# Shaping a nanobody against a helical face of FliJ

The target is the flagellar protein FliJ, and the binder is a nanobody of 125 residues.

Target sequence: MPSQLPLDMLIGLAKDSTDEAARELGRLSAERNNAEQQLNMLQDYRQDYLQRMQTAMQSGMSAADCHNYQRFIATLDDAIGQQRHVLHRAEAHLNDGRLNWQQQKRKLNSFDTLAQRESRTQALLEARREQRVNDEYSARLVRRQAGF

Starting design: QVQLQESGGGLVQAGGSLRLSCTTSGFTFSNSVLSWFRQAPGEEREFVGAIIIYHGVADYADSVEGRFTISRDNAKNTFYLQMNSLKTEDTAVYYCARPLKRRYSLRDPNVDLVWGQGTQVTVSS

Structure prediction before any mutation:
């Protein structure tokens, strides 16, 4: 059985874990955003090549030229497919990071609640103790003045 | 500051090979689309090829397809133009270039591009 840990130490450990989860969440968000940016870049280039192919057909494109445009567009579509998988994985990792952060935050909030309850209990006990001491002091002053 | 510097040009006999390098700085290389253009005396700059660095996907002008290959080395922030089966009509100053704007026409030298200084390639008969 581990030794009883002070509640302040447990709060510190939970804060550290929550902060680590928040930093990881930031990293995962940046990775997801970069994956989306790369997908958008590929889609923009695909649109550019479709426009160039249309223009070339209007200018009398040869069958060989048409095949070359179609081959490169197929290469772009393969890269787009691969990038969609990268984005999907990044979104899944971000979701997992969000769930982990929520779990760490709930742990921290639980310890904070316990600490608040403990602090209130100790303040109440100390106030009762101080009231008793003040009453005893006042009673001693009255007895001292009355005796002599 | 965005910088591009070509190297590797020179004199080569027809049928020969030459590899050009473009060393870059001042931007995230892996997220870039980079291009090669060339300019023969008295002519306008002409598209040679381009590469989407992150994916390694390359496009080529019809006149060089099958003979020229674009590759990259992410560790060195450098991309290359391997030129094989060179012809006298390949004689030109070769430039590497980077678009300034998100929407690109990869083959149009009249869009906003950052250019290198150029390297001379001369193919003798």
């Amino acid at each position: 059985m581990p030794s009883q840990l002070p509640l302040d130490m447990l709060i510190g450990l939970a804060k550290d874990s929550t902060d680590e989860a928040a930093r990881e969440l930031g990293r995962l968000s940046a990775e997801r955003n970069n994956a989306e940016q790369q997908l958008n870049m590929l889609q923009d280039y695909r649109q550019d090549y479709l426009q160039r192919m249309q223009t070339a057909m209007q200018s009398g494109m040869s069958a060989a030229d048409c095949h070359n445009y179609q081959r490169f567009i197929a290469t772009l579509d393969d890269a787009i497919g691969q990038q969609r998988h990268v984005l999907h994985r990044a979104e899944a990792h971000l979701n997992d990071g969000r769930l982990n952060w929520q779990q760490q935050k709930r742990k921290l909030n639980s310890f904070d609640t316990l600490a608040q309850r403990e602090s209130r209990t100790q303040a109440l006990l100390e106030a009762r103790r101080e009231q008793r001491v003040n009453d005893e002091y006042s009673a001693r002053l009255v007895r001292r003045q009355a005796g002599f | 500051q965005v910088q591009l510097q070509e190297s590797g040009g020179g004199l080569v006999q027809a049928g020969g090979s030459l590899r050009l390098s473009c060393t870059t700085s001042g931007f995230t290389f892996s997220n870039s689309v980079l291009s090669w253009f060339r300019q023969a005396p008295g002519e306008e700059r002409e598209f040679v090829g381009a590469i989407i660095i992150y994916h390694g996907v390359a496009d080529y002008a019809d006149s060089v397809e099958g003979r020229f290959t674009i590759s990259r080395d992410n560790a060195k922030n450098t991309f290359y133009l391997q030129m094989n089966s060179l012809k006298t009509e390949d004689t030109a100053v070769y430039y590497c270039a980077r678009p300034l704007k998100r929407r690109y026409s990869l083959r149009d030298p009249n869009v906003d591009l950052v250019w290198g200084q150029g390297t001379q390639v001369t193919v003798s008969s």

Every structure and outcome here is a prediction, with no binding measurements behind it. Numbering runs sequentially along each chain and follows no antibody scheme.

The starting design lays all three of its CDR loops against FliJ's helices. Its Val33, Ile52, Tyr104 and Leu106 gather around target Tyr45, while CDR2 stretches from target Gln38 and Leu42 across to Tyr49 and Phe72. From the framework, Glu65 forms a salt bridge with target Arg71. This design is the first running best, and every mutation is in the binder.

## 1. p.Tyr54His and p.Arg107Asn

In CDR2, p.Tyr54His replaces a ring resting on target Gln38; in CDR3, p.Arg107Asn removes a positive charge lying against target Arg52. The mutant is expected to be a much weaker binder than the starting design, which stays. It cannot be placed reliably, so contacts do not explain why removing an apparent repulsion fails to pay off here.

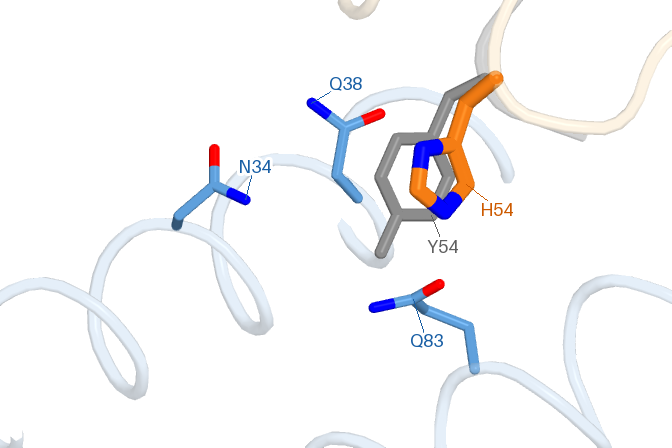
p.Tyr54His overlaid on the earlier pose, with the old side chain gray, the new one orange and target Asn34, Gln38 and Gln83 blue. The close-ups each come from a single predicted structure, whose polar contacts are dashed; only those that persist from model to model count as bonds in the text.

## 2. p.Arg103Val and p.Tyr104Pro

Both mutations fall in CDR3, where Arg103 has no stable partner and Tyr104 leans on target Tyr45. A stronger binder is expected, and it becomes the running best.

Val103 hydrogen-bonds to target Tyr45 through its backbone, while Pro104 only grazes Tyr45 and Asp48. Binder Arg107 no longer sits close to target Arg52's like charge, though His55 loses its hydrogen bond to target Gln83. Proline restricts the backbone, so the pair may help by reshaping the loop.

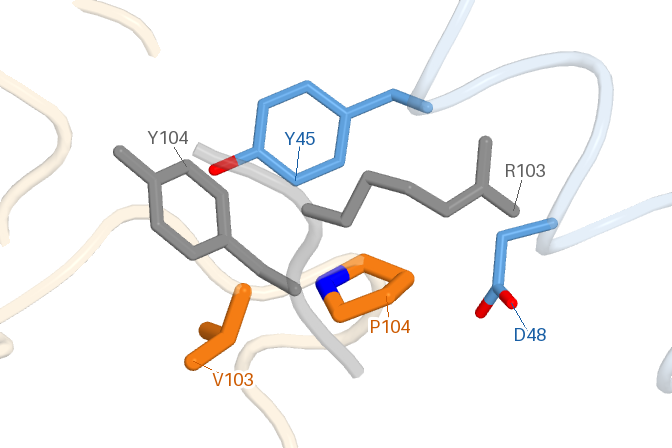
p.Tyr104Pro and p.Arg103Val beside target Tyr45 and Asp48.

## 3. p.Tyr54Asn and p.Pro104Phe

Here p.Tyr54Asn takes the ring off target Gln38, and p.Pro104Phe enlarges a residue skimming target Tyr45 and Asp48. Expected binding is about unchanged, and the running best stays. Asn54 makes only faint contact, but Phe104 meets target Asp44 and His55 regains its bond to target Gln83, so gains and losses may cancel.

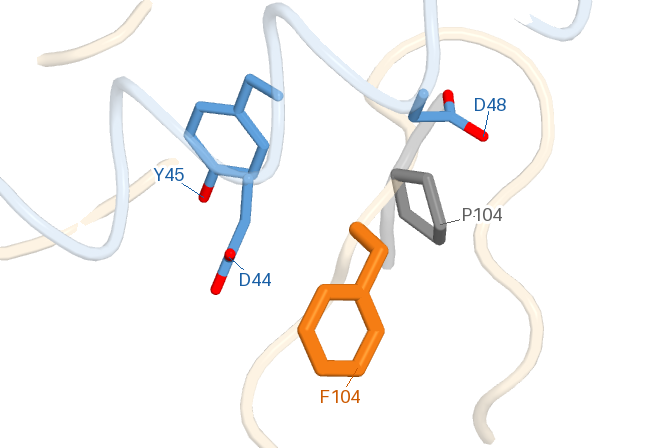
p.Pro104Phe with target Asp44, Tyr45 and Asp48.

## 4. p.Tyr54His, p.Asp59Trp and p.Pro104Ser

Asp59 in CDR2 hydrogen-bonds to target Tyr49 and lies against Phe72. It changes along with Tyr54, on target Gln38, and the lightly engaged Pro104. This combination is expected to bind far more weakly and is dropped. No dependable pose emerges; tryptophan may be too bulky for the aspartate's place, but either companion mutation could contribute.

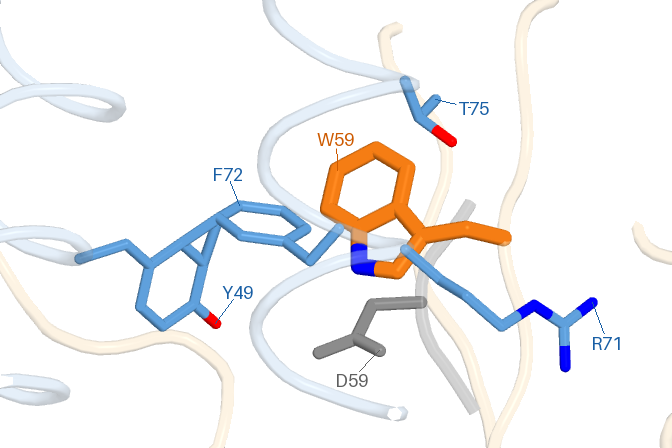
p.Asp59Trp among target Tyr49, Arg71, Phe72 and Thr75.

## 5. p.Asn31Ser, p.Val33Ala and p.Val103Ser

Three side chains shrink. In CDR1, Asn31 hydrogen-bonds to target Gln38 and Val33 touches target Tyr45, which also bonds to the backbone of binder Val103. The mutant is expected to be a stronger binder, so all three mutations carry forward.

Ala33 still reaches target Tyr45, while both serines make little contact. New hydrogen bonds appear elsewhere, from His55 to target Gln83 and from binder Glu65 and Arg107 to target Asn68, which loses its bond to binder Asp62. Smaller residues perhaps let the whole nanobody settle differently.

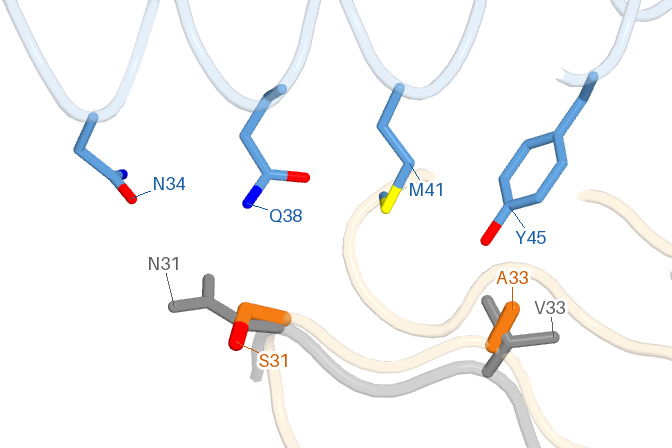
p.Val33Ala and p.Asn31Ser facing target Asn34, Gln38, Met41 and Tyr45.

## 6. p.Tyr54Phe, p.Ala58Asp and p.Leu106Val

Beforehand, Tyr54 sits on target Gln38, Ala58 brushes target Phe72, and Leu106 in CDR3 spans target Tyr45 and Phe72. The prediction is a much weaker binder, and the running best holds.

Phe54 adds contact with target Leu42, but His55 leaves that residue and shifts its hydrogen bond from target Gln83 to Gln82. The shorter Val106 loses target Phe72, and Asp58 puts a charge near that ring; either could be costly.

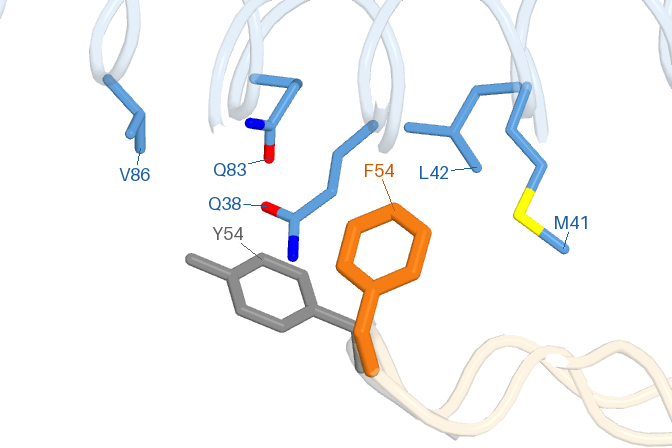
p.Tyr54Phe with target Gln38, Met41, Leu42, Gln83 and Val86.

## 7. p.Ala33Met and p.Tyr54Thr

With p.Ala33Met a long side chain replaces the methyl on target Tyr45, and p.Tyr54Thr swaps the ring on target Gln38 for a short branched group. Much weaker binding is expected, so neither is kept. The pose is uncertain, which leaves crowding by methionine as only a guess.

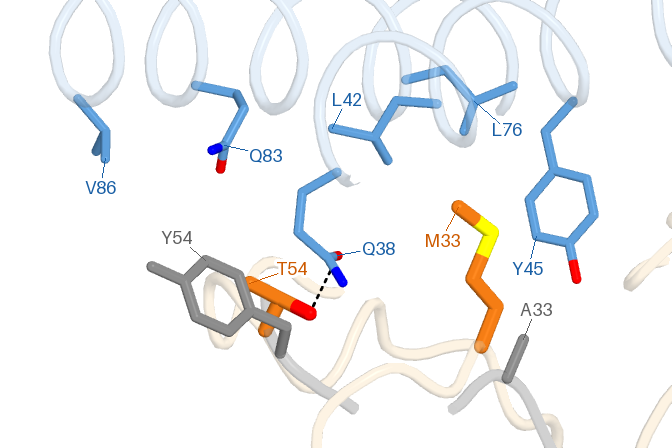
p.Ala33Met and p.Tyr54Thr near target Gln38, Leu42, Tyr45 and Gln83.

## 8. p.Tyr54Glu, p.His55Phe and p.Leu106Ile

This mutant alters Tyr54 on target Gln38, His55 between target Leu42 and Gln83, and Leu106 against target Tyr45 and Phe72. It is expected to be a far weaker binder and is set aside. There is no trustworthy pose to inspect, although a charge at binder position 54 could be expensive to strip of water.

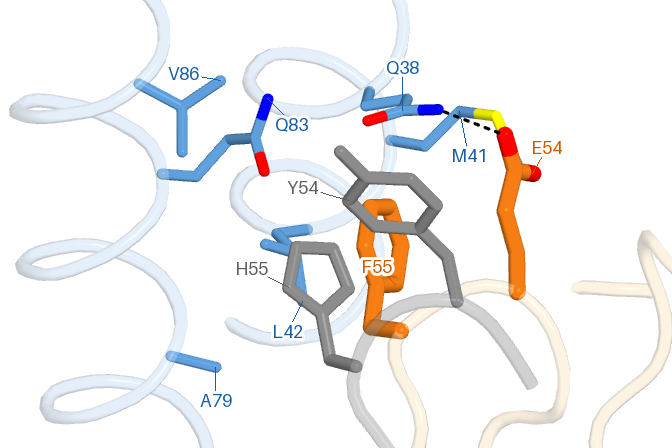
p.His55Phe and p.Tyr54Glu near target Gln38, Leu42, Ala79 and Gln83.

## 9. p.Val57Ser, p.Asp59Met and p.Arg107Tyr

Val57 in CDR2 touches target Thr75. Asp59 and Arg107 both lie against target Tyr49, the first hydrogen-bonding to it and the second to target Asn68. Replacing all three is expected to weaken binding greatly, leaving the running best in place. The mutant's position is unresolved, but giving up two hydrogen-bonding side chains is a plausible cause.

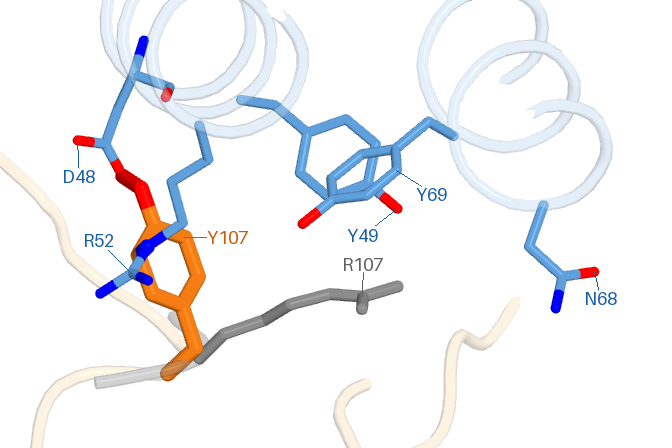
p.Arg107Tyr among target Asp48, Tyr49, Arg52, Asn68 and Tyr69.

## 10. p.Tyr54Leu, p.Ser103Phe and p.Pro104Leu

Hydrophobic residues replace Tyr54 on target Gln38, Ser103 at the edge of target Tyr45, and Pro104, now against target Asp44. The result is expected to be a much weaker binder and goes no further.

Leu54 keeps target Gln38 and Phe103 takes over target Asp44, but Leu104 hardly engages. Framework Tyr60 and Glu65 lose hydrogen bonds to target Asn68 while binder Asp62 gains one, suggesting an unfavorable shift in how the nanobody sits.

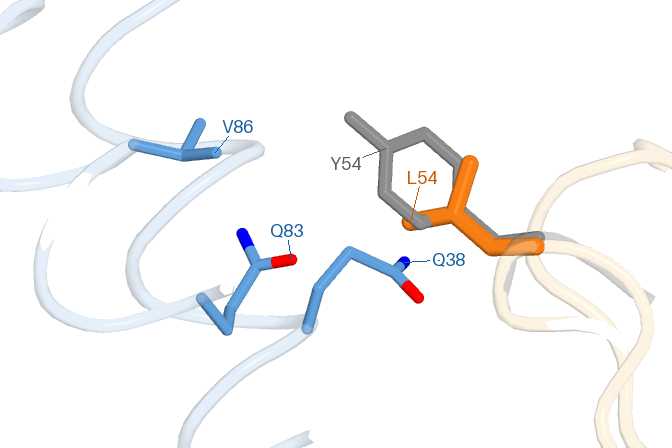
p.Tyr54Leu beside target Gln38, Gln83 and Val86.

## 11. p.Val57Tyr, p.Ser105His and p.Leu106Ile

Val57 rests on target Thr75, Ser105 in CDR3 hydrogen-bonds to target Asp48, and Leu106 contacts target Tyr45 and Phe72. Predicted binding falls sharply, and the mutations are discarded. Without a credible pose, one can only suspect that the new rings are too large for their sites.

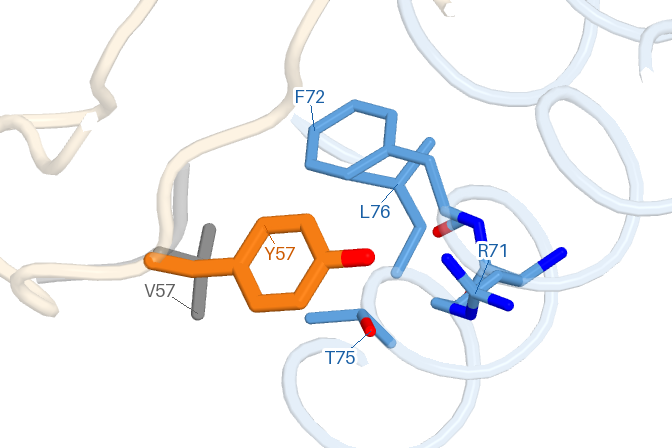
p.Val57Tyr overlaid on the earlier pose, with target Arg71, Phe72, Thr75 and Leu76.

## 12. p.Ala33Val and p.Asp59Phe

The mutation p.Ala33Val restores the original residue against target Tyr45, while p.Asp59Phe replaces the aspartate on target Tyr49 and Phe72. A far weaker binder is expected, so the running best is retained. No clear pose results. Since earlier designs accommodate Val33, suspicion falls mainly on Phe59, whose side chain cannot keep the hydrogen bond to target Tyr49.

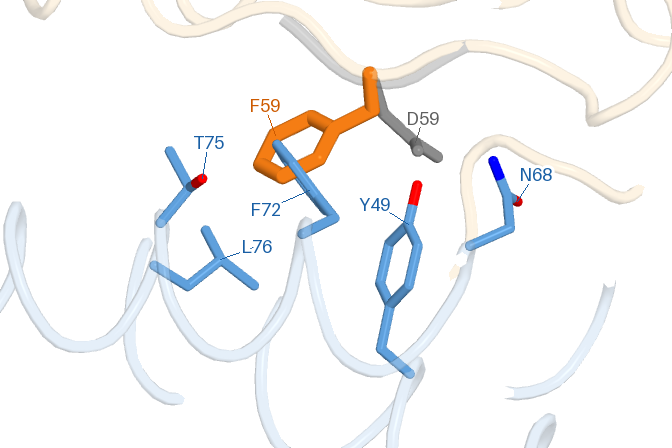
p.Asp59Phe overlaid on the earlier pose, with target Tyr49, Asn68, Phe72, Thr75 and Leu76.

## 13. p.His55Phe, p.Val57Leu and p.Leu106Ile

His55 touches target Leu42 and bonds to Gln83, Val57 meets target Thr75, and Leu106 bridges target Tyr45 and Phe72. This mutant is expected to be a stronger binder and takes over as the running best.

Phe55 spreads over target Gln38, Leu42 and Gln83, Leu57 and Ile52 reach target Phe72, and Ile106 moves to target Tyr49. Tyr54 also gains a hydrogen bond to target Asn34. Better hydrophobic packing is the likely benefit. Mutant 8 shares Phe55 and Ile106, so its very different outcome traces to having Glu54, lacking Leu57, or both.

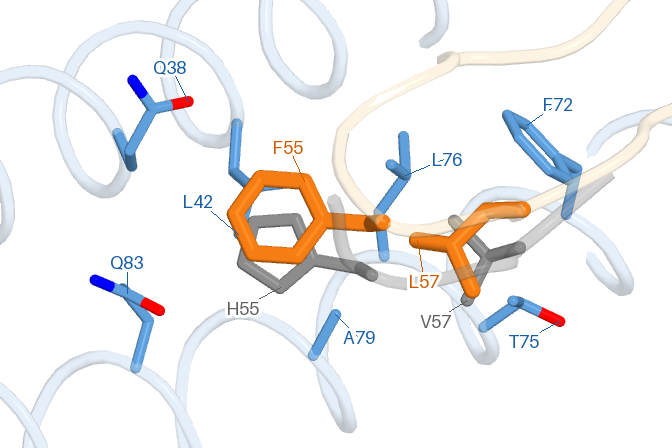
p.His55Phe and p.Val57Leu with target Gln38, Leu42, Phe72, Thr75 and Gln83.

## 14. p.Asp59Asn and p.Pro104Asp

Here p.Asp59Asn neutralizes the partner of target Tyr49, and p.Pro104Asp puts an acid where proline lies on target Asp44, Tyr45 and Asp48. The pair is expected to give a much weaker binder and is not adopted. Placement is unreliable, but repulsion between Asp104 and the target's aspartates would make sense, so Asn59 cannot be judged separately.

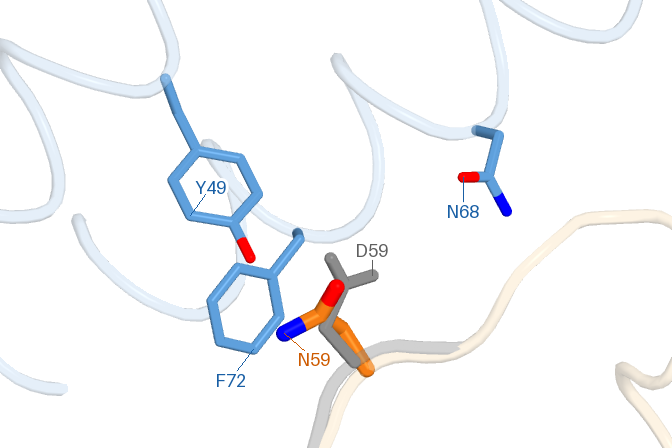
p.Asp59Asn overlaid on the earlier pose, with target Tyr49, Asn68 and Phe72.

## 15. p.Phe55Gln, p.Asp59Phe and p.Pro104Leu

These mutations span the interface: Phe55 covers the patch around target Leu42, Asp59 bonds to target Tyr49, and Pro104 adjoins target Tyr45. The running best stands, as the mutant is expected to bind far more weakly. It has no convincing pose, and lost packing, a lost hydrogen bond and a looser loop could all contribute.

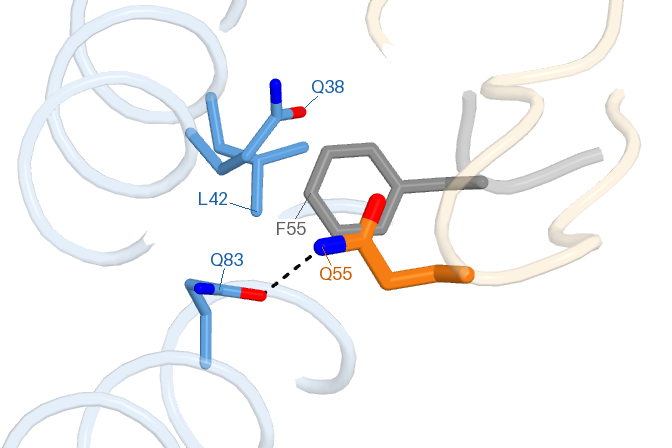
p.Phe55Gln beside target Gln38, Leu42 and Gln83.

## 16. p.Ser31Met, p.Asp59Met and p.Asp108Tyr

Ser31 just reaches target Met41, Asp59 bonds to target Tyr49, and Asp108 in CDR3 forms a salt bridge with target Arg52. The expectation is a much weaker binder, and nothing carries forward. The new contacts cannot be read with confidence, but removing both carboxylates probably sacrifices useful polar pairings.

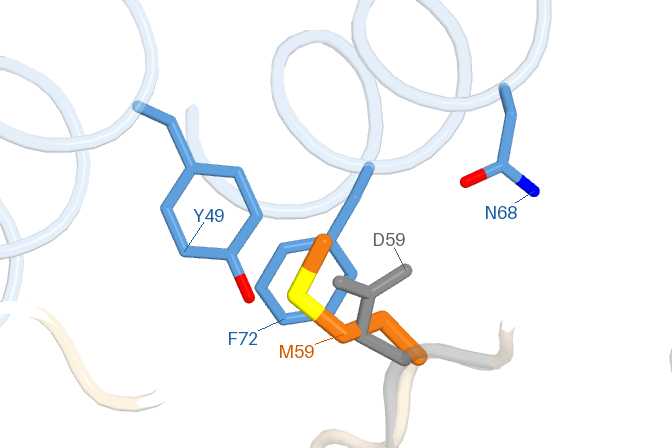
p.Asp59Met overlaid on the earlier pose, with target Tyr49, Asn68 and Phe72.

## The resulting design and what FliJ favors

The overall best is mutant 13, which carries p.Asn31Ser, p.Val33Ala, p.His55Phe, p.Val57Leu, p.Arg103Ser, p.Tyr104Pro and p.Leu106Ile. It is expected to be a much stronger binder than the starting design, with moderate confidence in the modelled interface.

Final design: QVQLQESGGGLVQAGGSLRLSCTTSGFTFSSSALSWFRQAPGEEREFVGAIIIYFGLADYADSVEGRFTISRDNAKNTFYLQMNSLKTEDTAVYYCARPLKRSPSIRDPNVDLVWGQGTQVTVSS

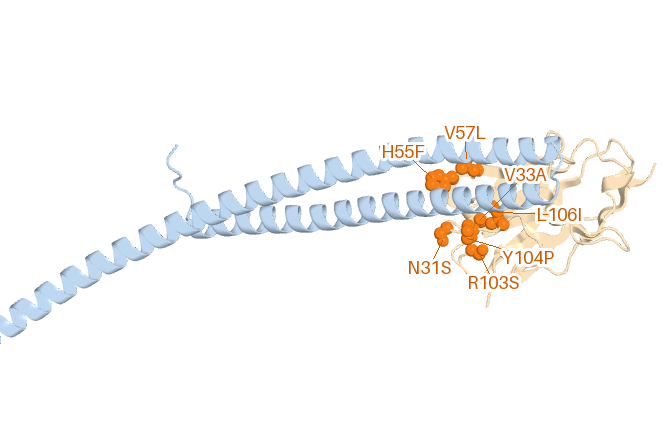
The whole final complex, with FliJ pale blue, the nanobody pale orange and side chains that differ from the start as orange spheres.

The predictions favor nonpolar cover for FliJ's hydrophobic side chains: a small Ala33 and a compact Pro104 at target Tyr45, aliphatic Ile52 and Leu57 at target Phe72, Ile106 at target Tyr49, and aromatic Phe55 over target Leu42. Polar pairs complete the fit, joining binder Asp59 to target Tyr49, Ser105 to target Asp48, Arg107 to target Asn68, Asp108 to target Arg52, and Glu65 to target Arg71.

They also favor keeping Asp59, since every mutant that replaces it fares far worse, and Tyr54, where only the mutant carrying asparagine breaks even. Because mutations always come in groups, these preferences remain inferences. On that footing, the things to avoid in the binder are large hydrophobic groups at 59, a long side chain at 33, rings at 57 or 105, and acids at 54, 58 or 104.